The starting design was a 68-residue helical minibinder that lay with its first two helices against a segment of polyribonucleotide nucleotidyltransferase from the flowering plant group Pentapetalae.

Target sequence: MSKCSPPPSKMLSKYAPLIHVMKVKPEKINLIIGSGGKKVKSIIEETGVEYIDTQDDGIVKITAKDQSSLEKSKAIISKLTMVPTVGDIYRERQRK

Starting binder sequence: SSGSSRKAIFLEMLRNKVRKFIREVKEKGIKKDSPEYKSKYNILIGFAANRGDDDILRKAKREVEKNL

A model of the two together, with the target as the first chain:
Amino acid sequence: MSKCSPPPSKMLSKYAPLIHVMKVKPEKINLIIGSGGKKVKSIIEETGVEYIDTQDDGIVKITAKDQSSLEKSKAIISKLTMVPTVGDIYRERQRK
Amino acid sequence: SSGSSRKAIFLEMLRNKVRKFIREVKEKGIKKDSPEYKSKYNILIGFAANRGDDDILRKAKREVEKNL
Repeated sequence: MSKCSPPPSKMLSKYAPLIHVMKVKPEKINLIIGSGGKKVKSIIEETGVEYIDTQDDGIVKITAKDQSSLEKSKAIISKLTMVPTVGDIYRERQRK
Repeated sequence: SSGSSRKAIFLEMLRNKVRKFIREVKEKGIKKDSPEYKSKYNILIGFAANRGDDDILRKAKREVEKNL
């Protein structure tokens, strides 16, 4: 498929997927995947993203058709993998 | 048909990841019972599971098993 810049090129909507790249701790990747991939499957079903590509260095690539799906998946993955600001609560107090 | 196009793109990505995994295991001599194998395999399985299609997942597992 050729990428034309003349007027029709803006109409190539199939070249408009949203891709977001985020980094999580590598040891948290399995939380995103789940047993036999069940968690990542559930995330995709819930959010409607096209796919979620995880790498062993902690890079997660999310491909979505719209911003809403993308934001939902980012929120879920962040909750699964980001953590424990409970310990960071003590650091906030120290900082004050 | 457009749903088929997206599925075809996904399957091509999966095929390339399966081939890359098999190649790396063979070239580096990664043992099946090693933590490195288990980690890389689980990442591959996670991608294969994205579409929620048990046949896609089984096919990826079989391809790995046939070649390793």

Every structure and every change in binding described here was predicted by computation; none was measured.

The binder's first helix ran beside a strand of the target. Binder R6 formed a salt bridge with target E50, close to the like charge of target K65, while binder M13 rested on target Y51 and binder K17 paired with target D53.

The second helix spanned that strand and the neighboring helices and loops. Binder K40 paired with target D56, binder N42 hydrogen-bonded to target N30, and binder I43 nestled against target I29, I33 and D56. Binder I45 and A49 covered target G36 and G37, and binder F47 leaned on target D53. Binder N50 lay against target I44 and Y51 and hydrogen-bonded to the backbone of target I52.

The first design carried I43Y, and predicted affinity fell sharply. In the second helix, isoleucine had fitted against target I29, I33 and D56, whereas with tyrosine the binder could not be placed on the target with any confidence. There were therefore no reliable new contacts to inspect, but a long aromatic side chain with a polar tip probably suited this largely aliphatic patch poorly. The starting design remained the current lead.

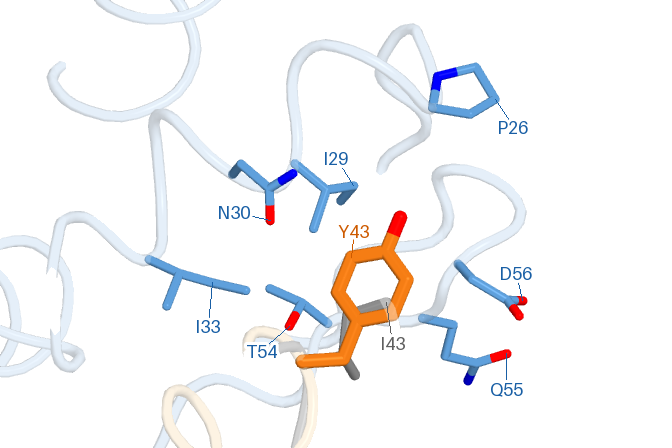
Binder I43Y beside target I29, I33 and D56, with the old side chain in gray, the new one in orange and target residues in blue. Each close-up shows one of several predicted models, with close polar atoms joined by dashes; the text follows the consensus of the predictions, so the two can differ.

With S39F, the modelled interaction got stronger. The serine, one turn before I43 on the binder's second helix, had made no lasting contact with the target. Phenylalanine reached target I29, N30 and D56, and most likely helped by extending the surface that binder I43 already buried. This design became the current lead, and F39 was carried forward.

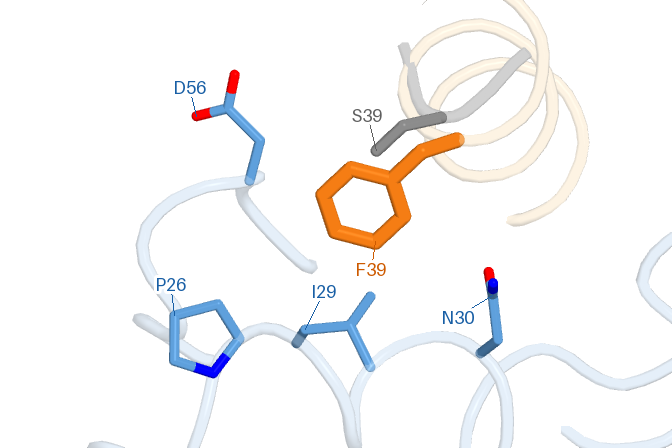
Binder S39F with target P26, I29, N30 and D56.

S5Y left computed binding about the same. This position lay near the start of the binder's first helix, and neither serine nor tyrosine held a contact with the target, so the added ring apparently had nothing to work against. The current lead was retained.

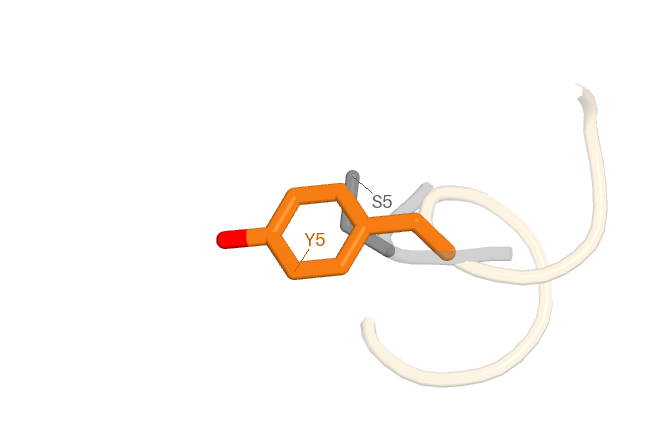
Binder S5Y, with no target residue near enough to be drawn.

The pair S5Y/N50Q was disfavored by the calculation. Binder Y5 again found no stable partner. At the end of the second helix, glutamine kept the hydrogen bond to the backbone of target I52, but lay against target V40, I44 and I52 where asparagine had met I44 and Y51. Binder M13 gained a contact with target D53, and binder A49 came away from target G37. Since S5Y alone had been neutral, N50Q was the likelier cause.

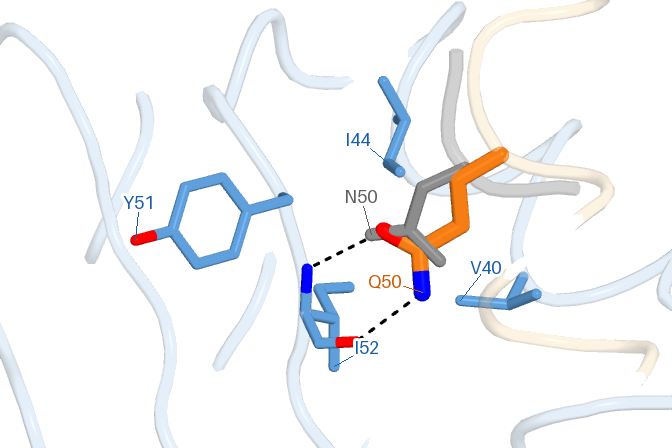
Binder N50Q among target V40, I44, Y51 and I52.

For S5Y/I30L, predicted affinity was essentially unchanged. Binder position 30 lay in a loop, and neither replaced position engaged the target steadily before or after. Exchanging one aliphatic side chain for its isomer there seemed to be tolerated, but neither replacement was adopted from this design.

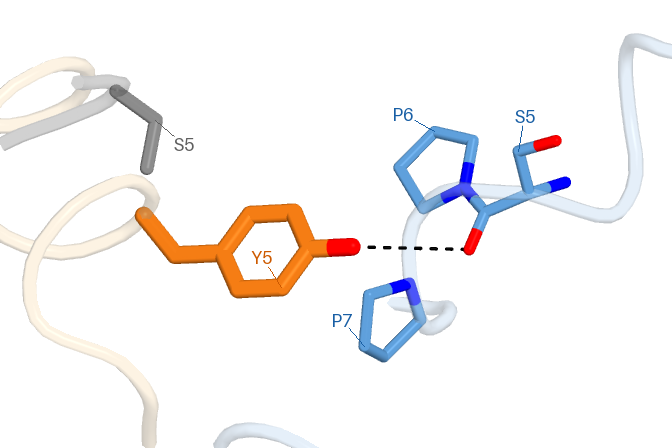
Binder S5Y near the target's own S5, P6 and P7.

The design with V25A/E63Y was expected to be a weaker binder. These positions, in the binder's first and third helices, had no persistent target contact in either form, and the only addition at the interface was a salt bridge from binder R51 to target E50. The contacts did not explain the loss. An effect on the binder's own fold was possible, but could not be assigned to either replacement.

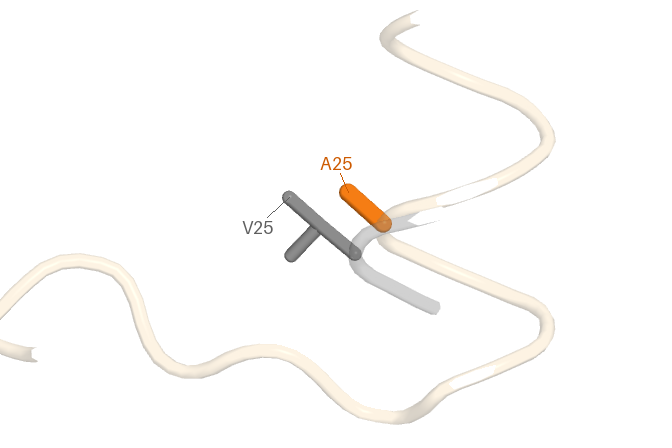
Binder V25A, with no target residue within drawing range.

F10M sent computed binding down steeply. In the current lead, this phenylalanine of the first helix rested against target Y51, and methionine did too. Binder M13 even gained a contact with target D53, and binder R51 a hydrogen bond to the backbone of target E50. The contacts alone did not account for so large a fall. A flat, rigid ring may have supported the target tyrosine, or the binder's own helices, better than a flexible chain could.

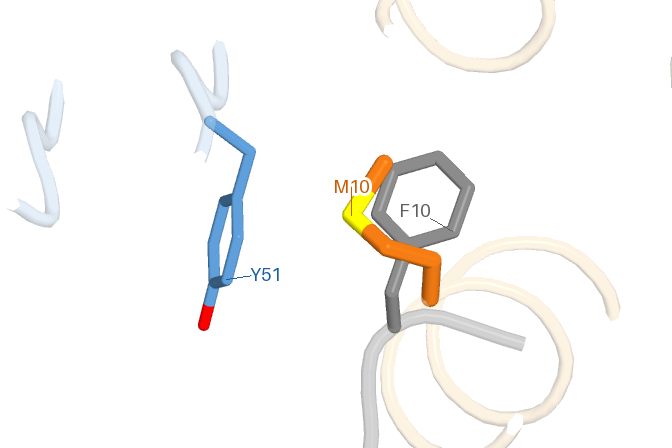
Binder F10M next to target Y51.

On its own, N50Q made the modelled interaction weaker. Glutamine preserved the hydrogen bond to the backbone of target I52 and the contacts with target I44 and Y51, and also pressed against target V40 and I52. Binder A49, however, again lost target G37. The extra methylene plausibly held this end of the helix away from the target's glycine-rich loop.

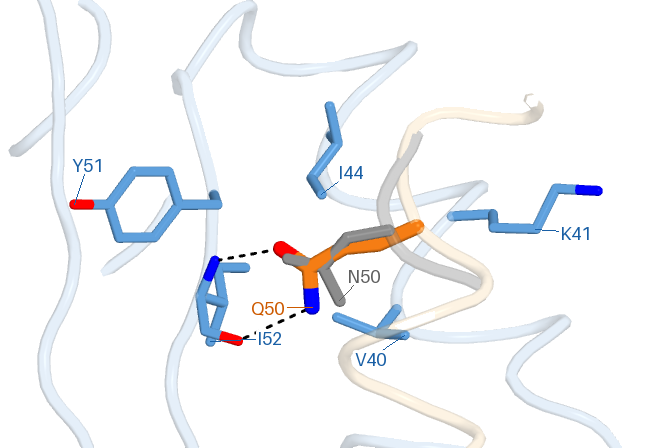
Binder N50Q with target V40, K41, I44, Y51 and I52.

The binder replacement D53S was strongly disfavored by the calculation. Neither aspartate nor serine, in the loop after the second helix, made regular contact with the target, and a new salt bridge between binder R51 and target E50 offered no explanation for the drop. Aspartates near helix ends often stabilize turns or cap the helix, so a structural role within the binder was a reasonable guess.

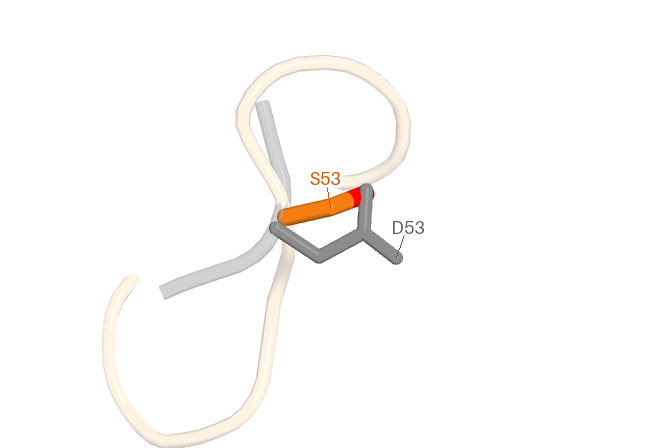
Binder D53S, with no target residue close enough to appear.

With S5Y/F10M, predicted affinity fell a long way. Binder Y5 stayed unengaged, M10 took over the contact with target Y51, and binder M13 again reached target D53. The result resembled that of F10M alone, suggesting that the tyrosine did nothing to make up for the missing phenylalanine.

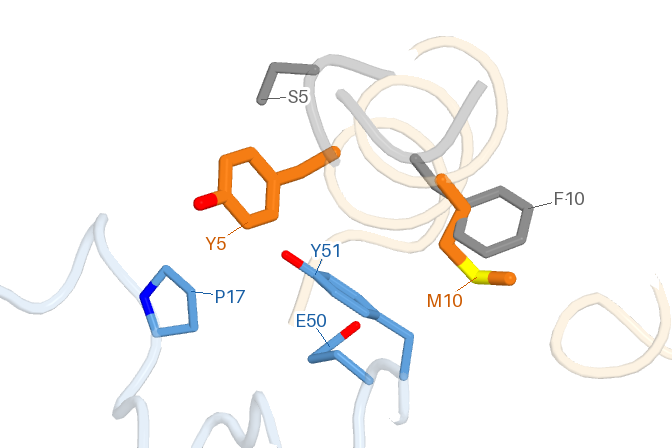
Binder F10M and S5Y with target P17, E50 and Y51.

Computed binding went up with S5Y/R51M. Binder R51, in the loop just past the second helix, had held no steady target contact in the current lead, whereas methionine settled against target Y51. Binder N50 gave up its contact with that tyrosine, while binder R6 now lay against it, hydrogen-bonded to it through the arginine's own backbone, and also bonded to the backbone of target E50.

Binder Y5 still had no partner and had been neutral alone, so the gain probably came from R51M. An uncharged, pliable side chain seemed to suit the target's aromatic ring better. This design became the current lead, carrying both replacements forward along with S39F.

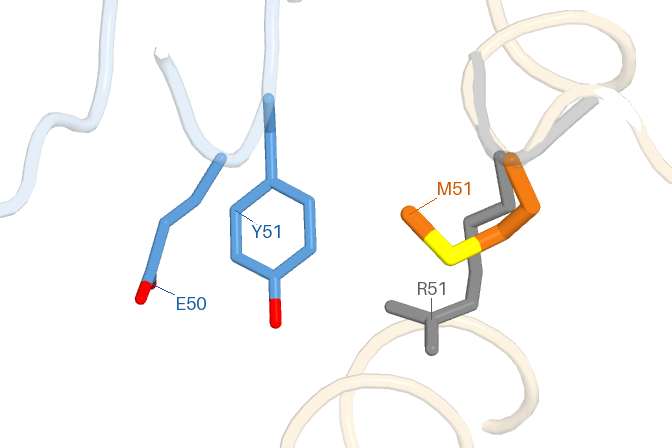
Binder R51M beside target E50 and Y51.

Added to this new lead, N50Q lowered predicted affinity. Like asparagine, glutamine touched target I44 and hydrogen-bonded to the backbone of target I52. Binder I9 gained a contact with target Y51, but binder I45 and A49 lost target G36 and G37. Every design with this glutamine had lost the G37 contact, supporting the idea that the longer amide kept its hydrogen bond at the expense of the fit against the loop.

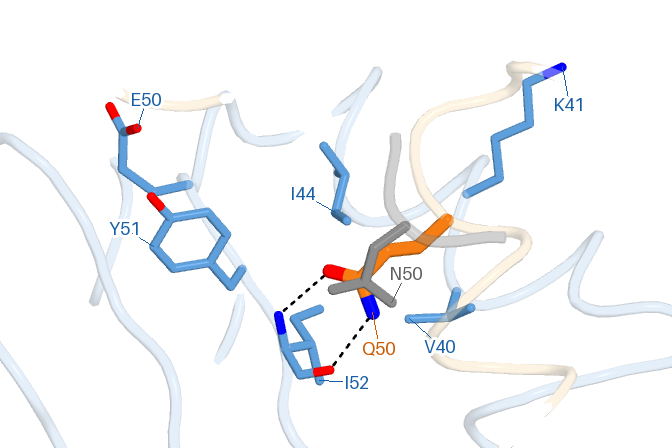
Binder N50Q surrounded by target V40, K41, I44, E50, Y51 and I52.

When F10M was made in the current lead, the modelled interaction got much weaker. Methionine still touched target Y51, and binder N50 regained its contact there, but binder R6 and M51 both lost their hold on that tyrosine. The phenylalanine may have helped organize this cluster. Because F10M had been very costly before the cluster formed, the ring itself probably mattered too.

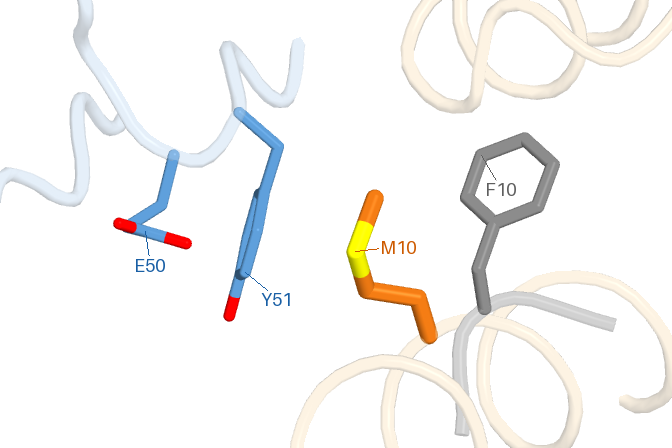
Binder F10M with target E50 and Y51.

G52D gave a design expected to be a weaker binder. The glycine, in the loop after the binder's second helix, had only grazed target K41, while aspartate lay against it and formed a salt bridge. Elsewhere, binder R6 lost its contacts with target Y51 and its bond to the backbone of target E50, and picked up target P17; binder N50 returned to target Y51. Glycine allows backbone shapes that other residues resist, so a shifted loop may have cost more than the charge pair supplied.

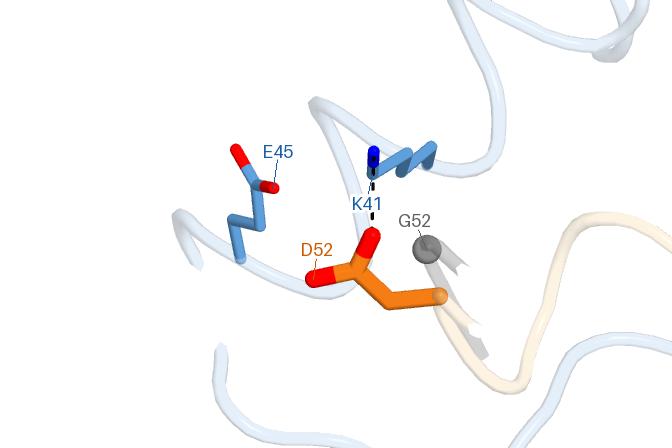
Binder G52D near target K41 and E45.

The calculation disfavored R6K. In the first helix, arginine had lain against target E50 and Y51 and made hydrogen bonds with both. Lysine kept only E50, with which it formed a salt bridge, and sat near the positive charge of target K65. Charge alone was apparently insufficient here, and arginine's broad, flat end group probably offered better packing and hydrogen bonding.

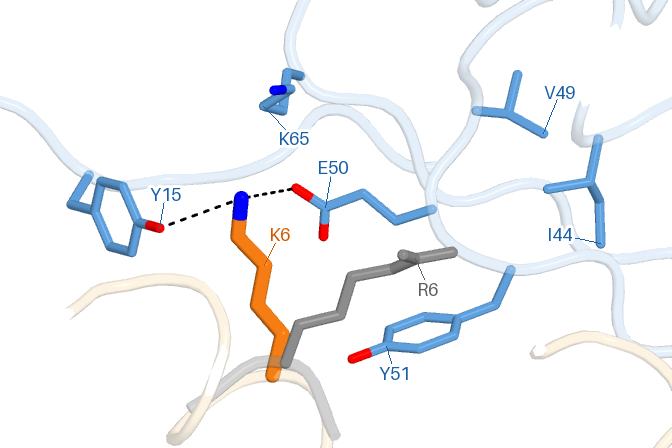
Binder R6K with target residues including E50, Y51 and K65.

Computed binding dropped heavily for F10M/G52D. Binder D52 made its salt bridge to target K41, and binder M10 stayed on target Y51. Binder M13 and N50 gained contacts with target D53 and Y51, respectively, but binder R6 and M51 let go of the tyrosine. Each replacement had been unfavorable alone, and combining them rescued neither.

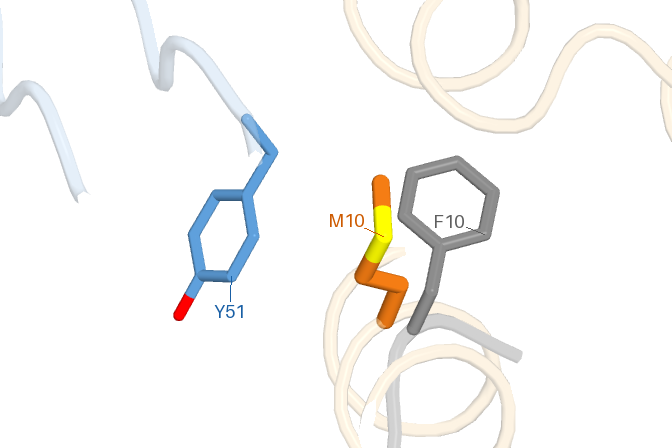
Binder F10M alongside target Y51.

A49T brought a large fall in predicted affinity. Alanine, in the binder's second helix, had sat snugly on target G37, whereas threonine only brushed target G36, G37, V40 and K41. Binder R6 also lost target Y51 as binder N50 regained it. A glycine surface lets a helix approach very closely, and the branched, polar threonine probably did not fit where a methyl group had.

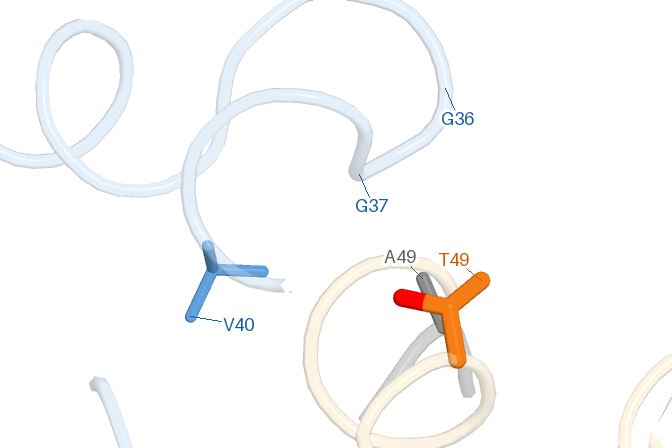
Binder A49T facing target G36, G37 and V40.

With F47W/G52Q, the modelled interaction became far weaker. Tryptophan in the second helix kept phenylalanine's contact with target D53 and added hydrogen bonds to that residue and to the backbone of target T54. Glutamine in the loop merely skimmed target K41 and I44. Binder A49 and N50 gained target K41 and Y51, respectively, while binder R6 lost target Y51 and its bond to the backbone of target E50. Either the larger ring or the loss of glycine could have shifted the binder, and this design did not separate the two.

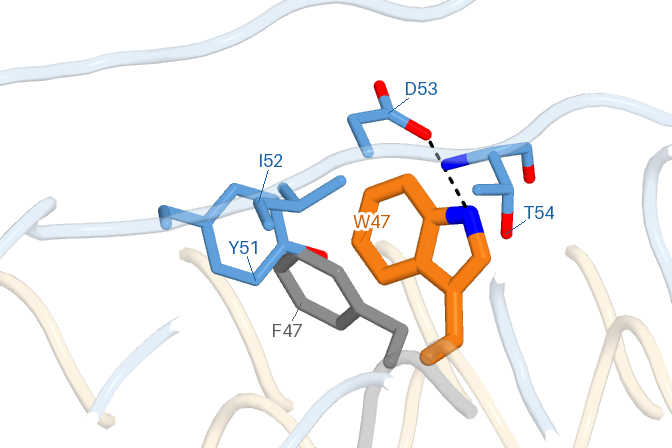
Binder F47W with target Y51, I52, D53 and T54.

The best design overall was S5Y/S39F/R51M, which was expected to be a far stronger binder than the starting design.

Final binder sequence: SSGSYRKAIFLEMLRNKVRKFIREVKEKGIKKDSPEYKFKYNILIGFAANMGDDDILRKAKREVEKNL

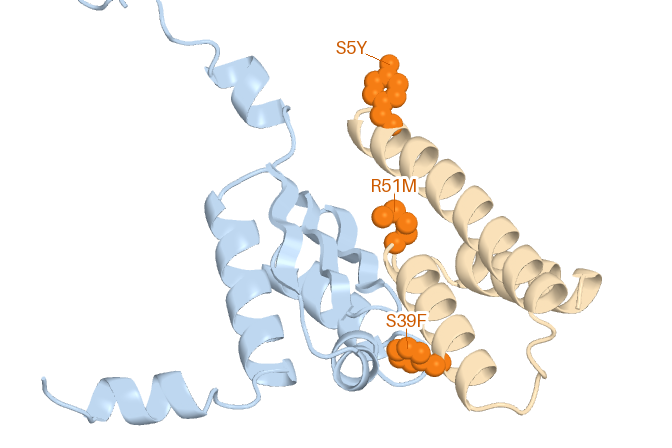
The whole final complex, with the target in pale blue, the binder in pale orange and the side chains that differ from the start as orange spheres.

The predictions favored a binder that covered two patches of this target with nonpolar side chains. At target I29 and I33, they preferred isoleucine to tyrosine at binder position 43, with phenylalanine at position 39 extending the contact toward target N30. Around target Y51, they favored phenylalanine at binder position 10, methionine at 51 and arginine at 6, alongside the unchanged M13. Tyrosine at binder position 5 appeared to be a passenger.

Between these patches, the calculation favored short side chains: alanine at binder position 49 against target G37, and asparagine at 50 bonded to the backbone of target I52. Binder K17 and K40 supplied positive partners for target D53 and D56, and binder N42, I45 and F47 completed the interface, although none of these was varied alone. Binder E24 remained near the like charge of target D56 and was untested.

The replacements to avoid, on these predictions, were those that enlarged binder positions 43, 49 or 50, removed the ring at 10, exchanged R6 for lysine, or altered the binder's loop residues G52 and D53. New salt bridges and hydrogen bonds appeared in several disfavored designs and were no guarantee of improvement. Predicted affinity rose when a nonpolar side chain at a previously unengaged position reached the target while the close fit elsewhere was largely preserved.